Antibody mutations against a putative molybdopterin converting factor

The target is a putative molybdopterin converting factor from Heliobacteriaceae.

Target sequence, possibly a single domain: MSDHQRDNVAPESITVFVKLFATFRVNRFSTGHMAVPLGATVREVLSALAIPEQEVAICMVNGHSKEIDHILSDGDTLSLFPPVGGG

Starting antibody Fv, with heavy (HC) and light (LC) chains each numbered sequentially: VH: QVQLVQSGAEVKKPGSSVKVSCKASGGSLRRLIFSWVRQAPGQGLEYLGWILFYYQLIKYNEKFKGRVTITADKSTSTAYMELSSLRSEDTAVYYCARMILPPSRYGDYDIYWGQGTMVTVSS VL: DVVMTQSPLSLPVTLGQPASISCRSSQSLLRGGGITELYWFQQRPGQSPRRLIYKVSNRDSGVPDRFSGSGSGTDFTLKISRVEAEDVGVYYCMQIFDLRLTFGQGTKLEIK

Backbone model:
């Protein structure tokens, strides 16, 4: 007898609205929706965009500061900021 | 070496739609970008939009945003551009250009153009 | 929106003589980190565009050293030191911003 089929399967991917600031826009984009795997962290987005983790000064999800290992949810807005000034 | 193959020429009636495919072989899918550009006979090059293929991040030229739809099929490494509500002015060669999102801001996009797809819109 | 303007639009040249093509942008192409995404493409009759120069002055692989690019800010130049018969075609400058591609009108190079 087959196991009770799970009639709803969690989505394989989620959509995150990514906003890049200052030098992160160079050779990239300013904003966009990204389809990332379910369970993805901010780190997955950084890897996808070839942004070194060490260059991120501020990471915000839905207006709240978060760490690189924060797990993203569908519909999240992720804003990434490099260090300001200094050069 | 990169291979970039577009679908064949099409003849369409005004008011219909056309869907042009572009298949990339070789290389990583995760940083792959397809950019779509067209060239009307005797005219210059005109940008339509781009897709960051694996992550399905899509941007359109606002001039075409209402008529252009860009999609991706990751299983075949193929991007599509569909242009709807065709007019005679849409007669052009449609190019896809393969680009690679560079690992740093100092890197090279490594832009490579497909062979082009002639779309002729006539009654 | 960036507008790219090329001159001349038509360039008849004698074999073996130099050629120069100007490209001007409506705003500075200097980006953060000192980056300028200015490109030159060659389109031979009946062919798709071929990249010649990337990031202002870097020749693409297989491009003869008679081609050179220069410039900064809003003013850029492609030079061919000695024009050969195979150089016939249309030359486009292009810039990339926010991954949007913006092209000049093209310069048709012909042997006179």
């Amino acid at each position: 007898m087959s196991d009770h089929q799970r009639d709803n399967v969690a989505p394989e991917s989620i959509t995150v609205f990514v906003k890049l600031f200052a030098t992160f826009r160079v050779n990239r984009f300013s904003t966009g929706h990204m389809a990332v795997p379910l369970g993805a962290t901010v780190r997955e987005v950084l890897s996808a965009l070839a942004i070194p983790e060490q260059e991120v000064a501020i990471c915000m999800v839905n207006g709240h500061s978060k760490e690189i290992d924060h797990i993203l949810s569908d519909g999240d807005t992720l804003s990434l900021f490099p260090p300001v000034g200094g050069g | 070496q990169v291979q970039l193959v577009q679908s064949g020429a099409e003849v369409k009636k005004p008011g219909s739609s056309v869907k042009v495919s572009c298949k990339a072989s070789g290389g990583s899918l995760r940083r792959l970008i397809f950019s779509w550009v067209r060239q009307a006979p005797g005219q210059g090059l005109e940008y339509l939009g781009w897709i960051l293929f694996y992550y399905q991040l899509i941007k359109y030229n606002e001039k075409f945003k209402g008529r252009v739809t860009i999609t991706a099929d990751k299983s075949t490494s193929t991007a599509y551009m569909e242009l709807s509500s065709l007019r005679s002015e849409d007669t052009a060669v449609y190019y896809c250009a393969r680009m690679i999102l560079p690992p740093s801001r100092y890197g090279d996009y490594d832009i490579y153009w497909g062979q082009g797809t002639m779309v002729t819109v006539s009654s | 929106d960036v507008v790219m303007t090329q001159s001349p639009l038509s360039l008849p040249v004698t074999l073996g003589q130099p050629a120069s093509i100007s490209c001007r942008s409506s705003q500075s192409l200097l980006r953060g980190g000192g980056i300028t995404e200015l490109y030159w493409f060659q389109q031979r009759p009946g062919q798709s565009p071929r990249r010649l120069i990337y990031k202002v002055s870097n020749r693409d692989s297989g491009v003869p050293d008679r081609f050179s690019g220069s410039g900064s800010g809003t003013d850029f130049t492609l030079k061919i030191s000695r024009v050969e018969a195979e150089d016939v075609g249309v030359y486009y400058c292009m810039q990339i911003f926010d991954l949007r591609l913006t092209f000049g009108q093209g310069t048709k190079l012909e042997i006179k």

All structures here are modeled, so every effect on binding is a prediction rather than a measurement.

Step 1 puts lysine in place of HC Arg31 and serine in place of HC Arg105. The variant is predicted to roughly keep the affinity of its parent, the best design so far, which stays unchanged. HC Lys31 gives up only a glancing contact with target Ala48. HC Ser105 loses the packing against target Val26 but still hydrogen bonds to target Asn27 through its backbone, which can survive a change of side chain. Packing by HC Tyr109 and LC Leu99 also lapses, at no evident cost.

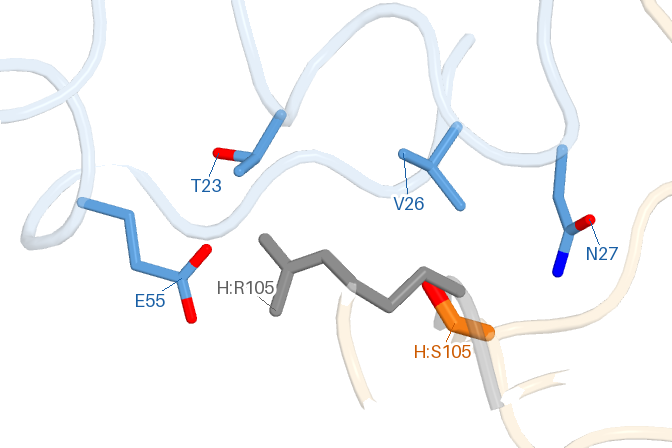
Serine (orange) in place of HC Arg105 (gray), with target Thr23, Val26, Asn27 and Glu55 (blue). Here and below, any dashes link polar atoms that lie close in one sampled model; a bond that most other predictions lack is treated as absent in the text.

Step 2, asparagine in place of HC Pro103, is computed to leave binding essentially unaltered, and the parent stays. Either residue merely grazes target Ala50, so little seems to be at stake.

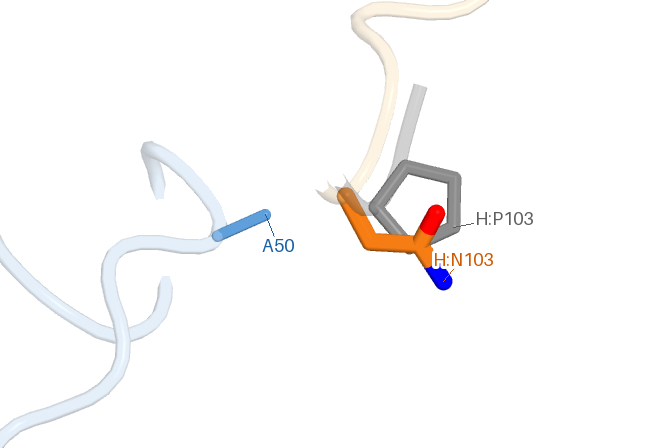
Asparagine in place of HC Pro103, with target Ala50.

Step 3 combines asparagine in place of HC Trp50 with tyrosine in place of HC Leu57. For predicted binding, the pair is highly detrimental and is dropped. Both original residues rest against target Phe29, and the leucine also lies along target Gly32, His33 and Met34. The variant cannot be placed reliably on the target. Disrupted hydrophobic packing is plausible, but either mutation could be responsible.

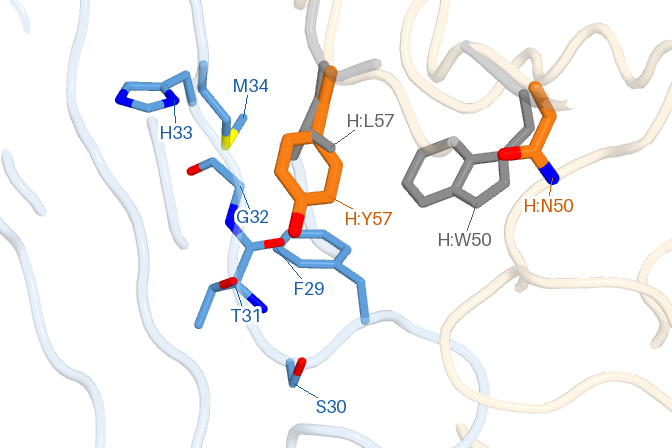
HC Asn50 and Tyr57 overlaid on the parent's pose, with target Phe29 through Met34.

Step 4 puts phenylalanine in place of HC Leu57. This variant is expected to lose a great deal of affinity and is set aside. No dependable binding arrangement emerges. Since phenylalanine is also hydrophobic, the leucine's fit against the target strand probably depends on size and shape too.

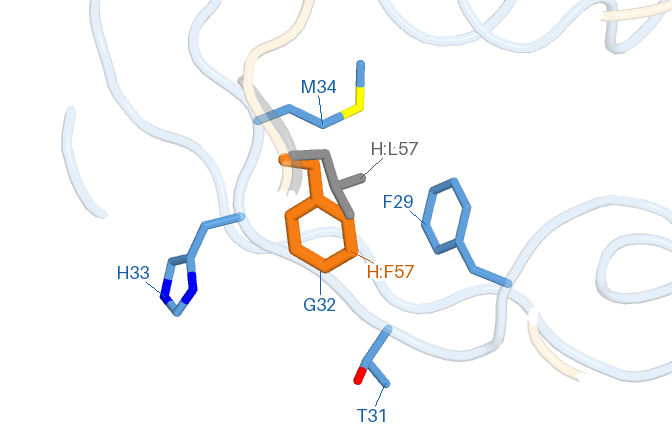
HC Phe57 overlaid on the parent's pose, with target Phe29, Gly32, His33 and Met34.

Step 5, histidine in place of HC Leu57, gives weaker computed binding, so leucine stays. The loss is milder than with phenylalanine, though the pose is again uncertain. A flat, polar ring may be a poor substitute for a branched hydrocarbon beside target Phe29 and Met34.

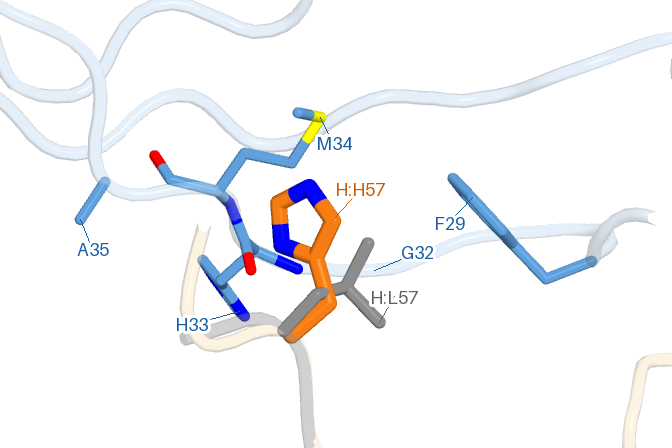
HC His57 overlaid on the parent's pose, with target Phe29 and Gly32 through Ala35.

Step 6 puts asparagine in place of HC Tyr109. As far as modeled binding goes, this is beneficial, and the variant becomes the parent. The tyrosine leans on target Asn27 and hydrogen bonds to its backbone, whereas the new asparagine makes no lasting target contact. The contacts do not explain the gain.

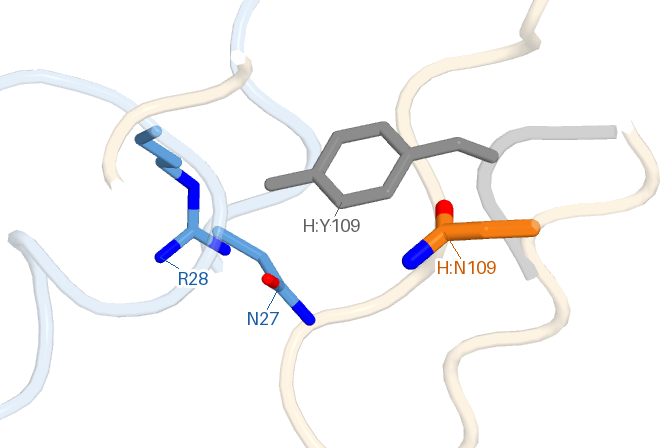
Asparagine in place of HC Tyr109, with target Asn27 and Arg28.

Step 7, isoleucine in place of HC Leu101, is predicted to cost much affinity and is not kept. The leucine nestles against target Arg28 and Leu49, while the variant has no trustworthy pose. Isoleucine branches closer to the backbone, which may be awkward in this particular parent.

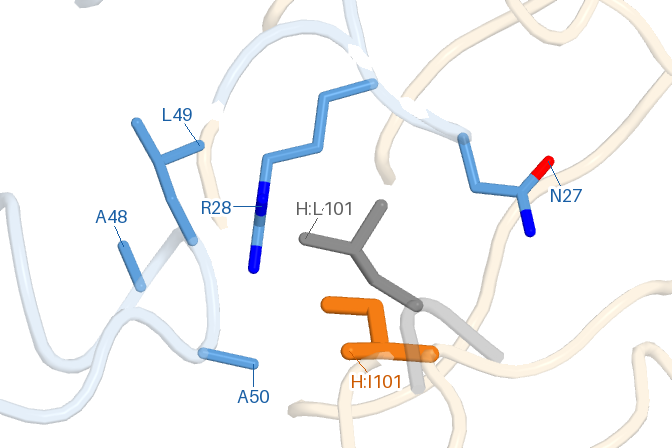
HC Ile101 overlaid on the parent's pose, with target Arg28, Ala48 and Leu49.

Step 8 puts glycine in place of HC Gln56. Computed binding is tighter, making this the new parent. Both residues only skim target His33, but nearby contacts shift: HC Pro102 and the HC Arg105 backbone engage target Asn27, and LC Ile35 takes over from LC Arg31 against target Val26. Glycine's backbone freedom may let the antibody settle differently.

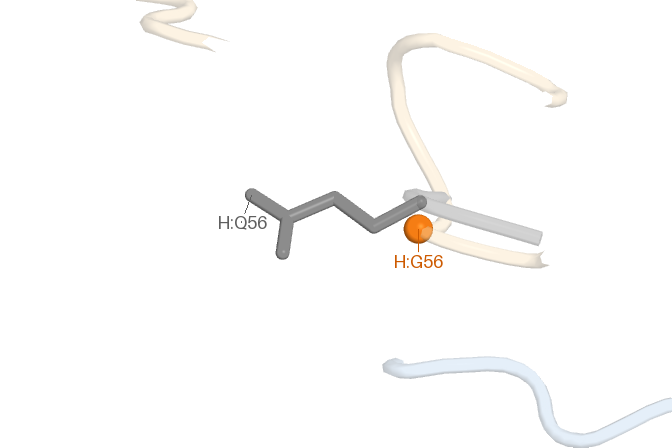
Glycine in place of HC Gln56, with no target residue near enough to draw.

Step 9 pairs arginine in place of HC Leu57 with lysine in place of HC Arg105. The combination is very harmful to predicted binding, and the parent stands. There, HC Arg105 contacts target Val26 and Asn27, but the variant's contacts cannot be trusted. A long, charged side chain on the leucine's hydrophobic patch is a likely culprit, though it is not tested alone.

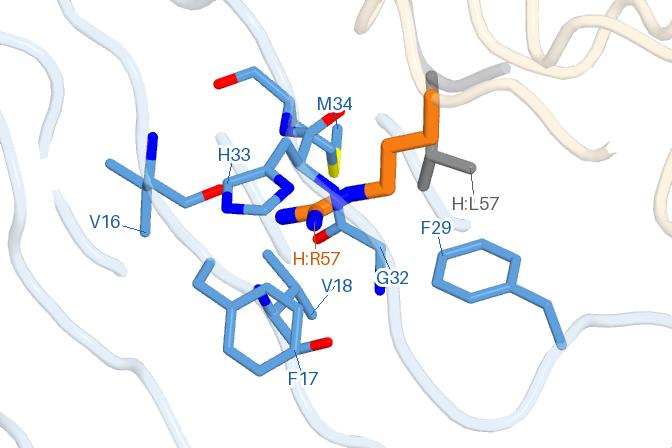
HC Arg57 overlaid on the parent's pose, with target Phe29, Gly32, His33 and Met34.

Step 10 puts aspartate in place of HC Leu57. Affinity is expected to fall sharply, and leucine is retained. The complex is poorly defined. A short carboxylate is costly to remove from water and presumably cannot replace the packing against target Phe29 and Met34.

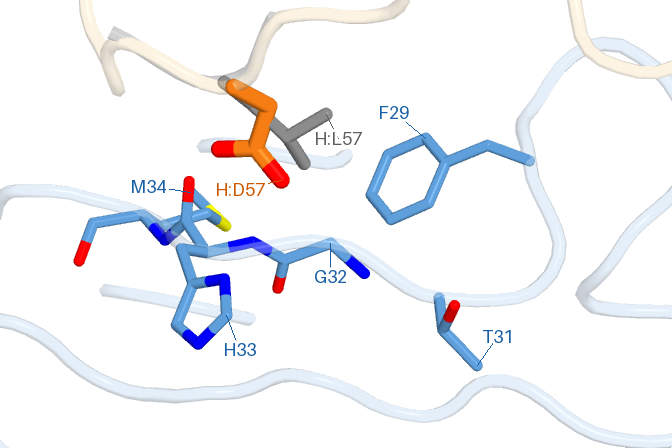
HC Asp57 overlaid on the parent's pose, with target Phe29 and Thr31 through Met34.

Step 11 brings phenylalanine in place of HC Arg30 and valine in place of HC Leu52. Computed binding is far weaker, and neither is kept. In the parent, the arginine just brushes target Ala48, and the leucine target Met34 and Leu49. The variant lacks a reliable pose, and such light contacts do not explain so large a loss.

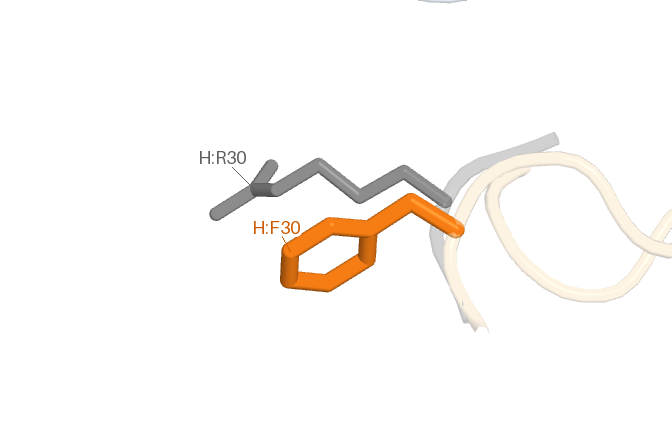
HC Phe30 overlaid on the parent's pose, with no target residue near enough to draw.

Step 12, leucine in place of HC Tyr55, is strongly detrimental to modeled binding, so tyrosine stays. Leucine preserves the backbone-to-backbone hydrogen bond with target Ala35 and the packing against target Met34 and Ala48, but no longer reaches target Val36. The broad ring seems necessary to cover this whole nonpolar surface between strand and helix.

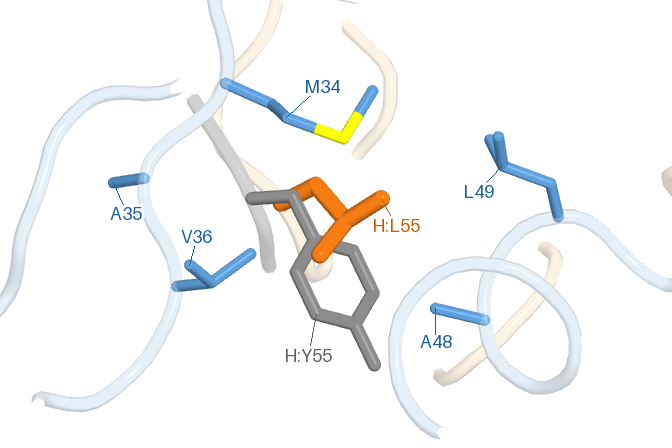
Leucine in place of HC Tyr55, with target Met34, Ala35, Val36 and Ala48.

Step 13 puts asparagine in place of HC Arg31 and methionine in place of HC Gly56. The variant is predicted to lose much of its affinity and is discarded. The parent's arginine lies against target Ala50 and its glycine skims target His33, while the variant's placement is uncertain. Lost packing, lost backbone freedom or both may contribute.

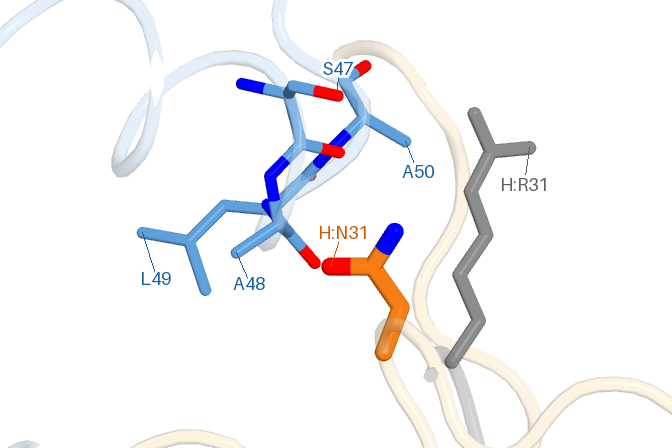
HC Asn31 overlaid on the parent's pose, with target Ser47 through Ala50.

Step 14 combines isoleucine in place of HC Leu101 with asparagine in place of LC Asp98. Binding is computed to tighten, and both enter the parent. The isoleucine keeps leucine's contacts with target Arg28 and Leu49. LC Asn98 loses packing against target Phe29, but holds the hydrogen bond to the target Ser30 backbone and adds one to its side chain. Isoleucine fares badly in step 7, so its effect appears to depend on context, which now includes both LC Asn98 and HC Gly56.

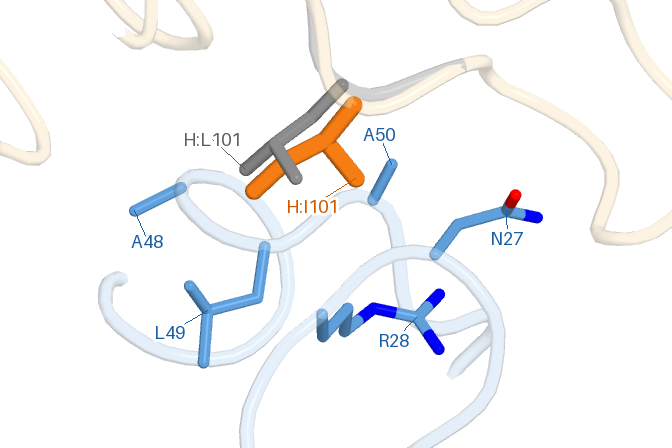
Isoleucine in place of HC Leu101, with target Arg28, Ala48 and Leu49.

Step 15 puts valine in place of HC Leu52 and arginine in place of HC Lys59. For predicted binding, this is severely detrimental, and the parent remains. The lysine hydrogen bonds to the target Thr31 backbone, and the leucine sits at the edge of target Phe29, Met34 and Leu49. No convincing complex forms for the variant. HC Val52 also features in step 11, which makes it suspect without isolating it.

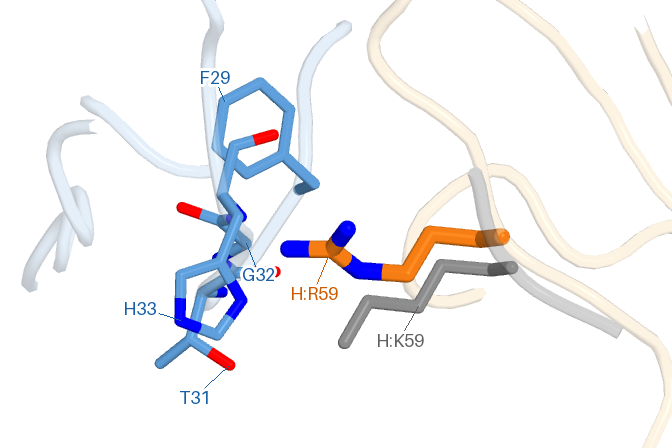
HC Arg59 overlaid on the parent's pose, with target Phe29, Thr31, Gly32 and His33.

Step 16 introduces tyrosine in place of LC Gly33 and asparagine in place of LC Glu37. The variant is expected to gain affinity and becomes the parent. Both old residues hardly reach the target. Now the tyrosine packs against target Thr23 and Val26 and hydrogen bonds to that threonine, while LC Asn37 hydrogen bonds to target Asn27. HC Gly107 and Asn109 also bond to target Asn27, as HC Arg105 leaves that loop and LC Asn98 loses its bond to the target Ser30 backbone. The ring and the neutral amide may both help.

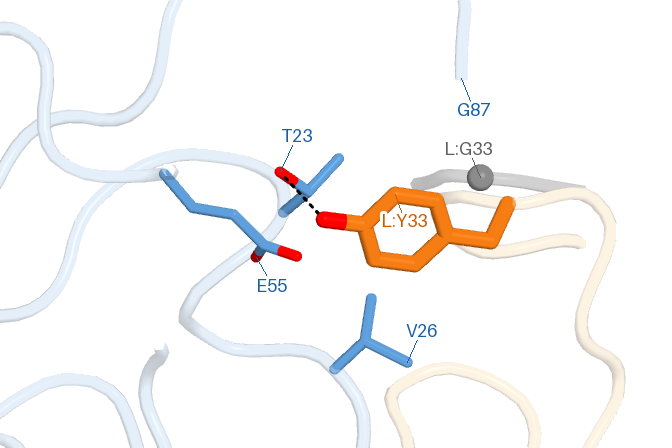
Tyrosine in place of LC Gly33, with target Thr23, Val26, Glu55 and Gly87.

Step 17, valine in place of HC Ile101, gives much weaker computed binding, so isoleucine stays. One carbon smaller, valine loses target Leu49 and only grazes target Arg28 and Ala48, suggesting that it underfills the site. The salt bridge from HC Arg105 to target Glu55 disappears, as do hydrogen bonds from HC Asn109 and LC Tyr33. New contacts from HC Arg31 to target Ser47 and Ala50 apparently cannot compensate.

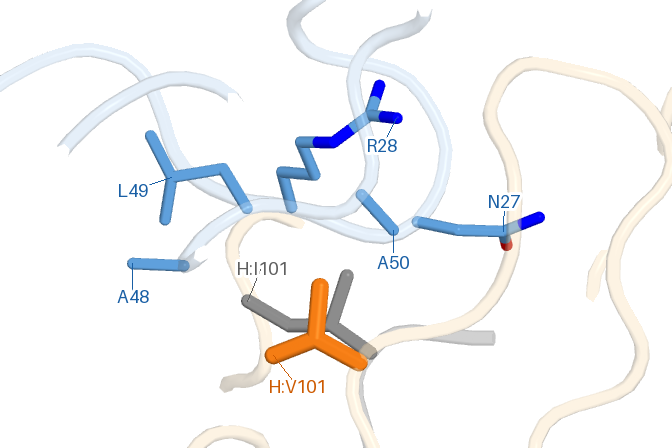
Valine in place of HC Ile101, with target Arg28, Ala48 and Leu49.

The best design is the step 16 variant, predicted to bind far better than the start. It carries HC Gly56, Ile101 and Asn109, and LC Tyr33, Asn37 and Asn98.

Its sequence: VH: QVQLVQSGAEVKKPGSSVKVSCKASGGSLRRLIFSWVRQAPGQGLEYLGWILFYYGLIKYNEKFKGRVTITADKSTSTAYMELSSLRSEDTAVYYCARMIIPPSRYGDNDIYWGQGTMVTVSS VL: DVVMTQSPLSLPVTLGQPASISCRSSQSLLRGYGITNLYWFQQRPGQSPRRLIYKVSNRDSGVPDRFSGSGSGTDFTLKISRVEAEDVGVYYCMQIFNLRLTFGQGTKLEIK

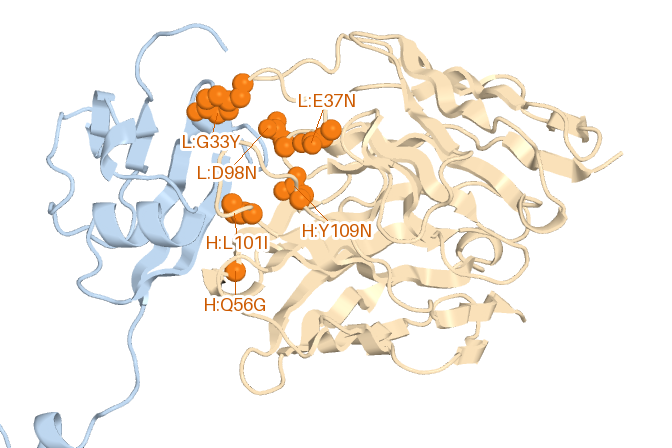
The final complex, with the target pale blue, the antibody pale orange and side chains that differ from the start as orange spheres.

The predictions favor a closely fitted hydrophobic center. Beside target Phe29 and Met34, HC position 57 prefers leucine to the rings and charges tried. HC position 55 favors tyrosine, which reaches target Val36. HC position 101 needs the bulk of leucine or, in a suitable context, isoleucine against target Arg28 and Leu49, and valine is best avoided. HC Trp50, Leu52 and Lys59 are prudent to keep, as is HC Arg30, which forms a salt bridge with target Glu44 in the final model, though each is changed only in a pair.

Around that center, the predictions favor glycine at HC position 56 and asparagine at HC position 109. On the evidence of paired mutations, they also favor tyrosine at LC position 33 over target Thr23 and Val26, and neutral amides rather than acids at LC positions 37 and 98, facing the target loop from Asn27 to Ser30.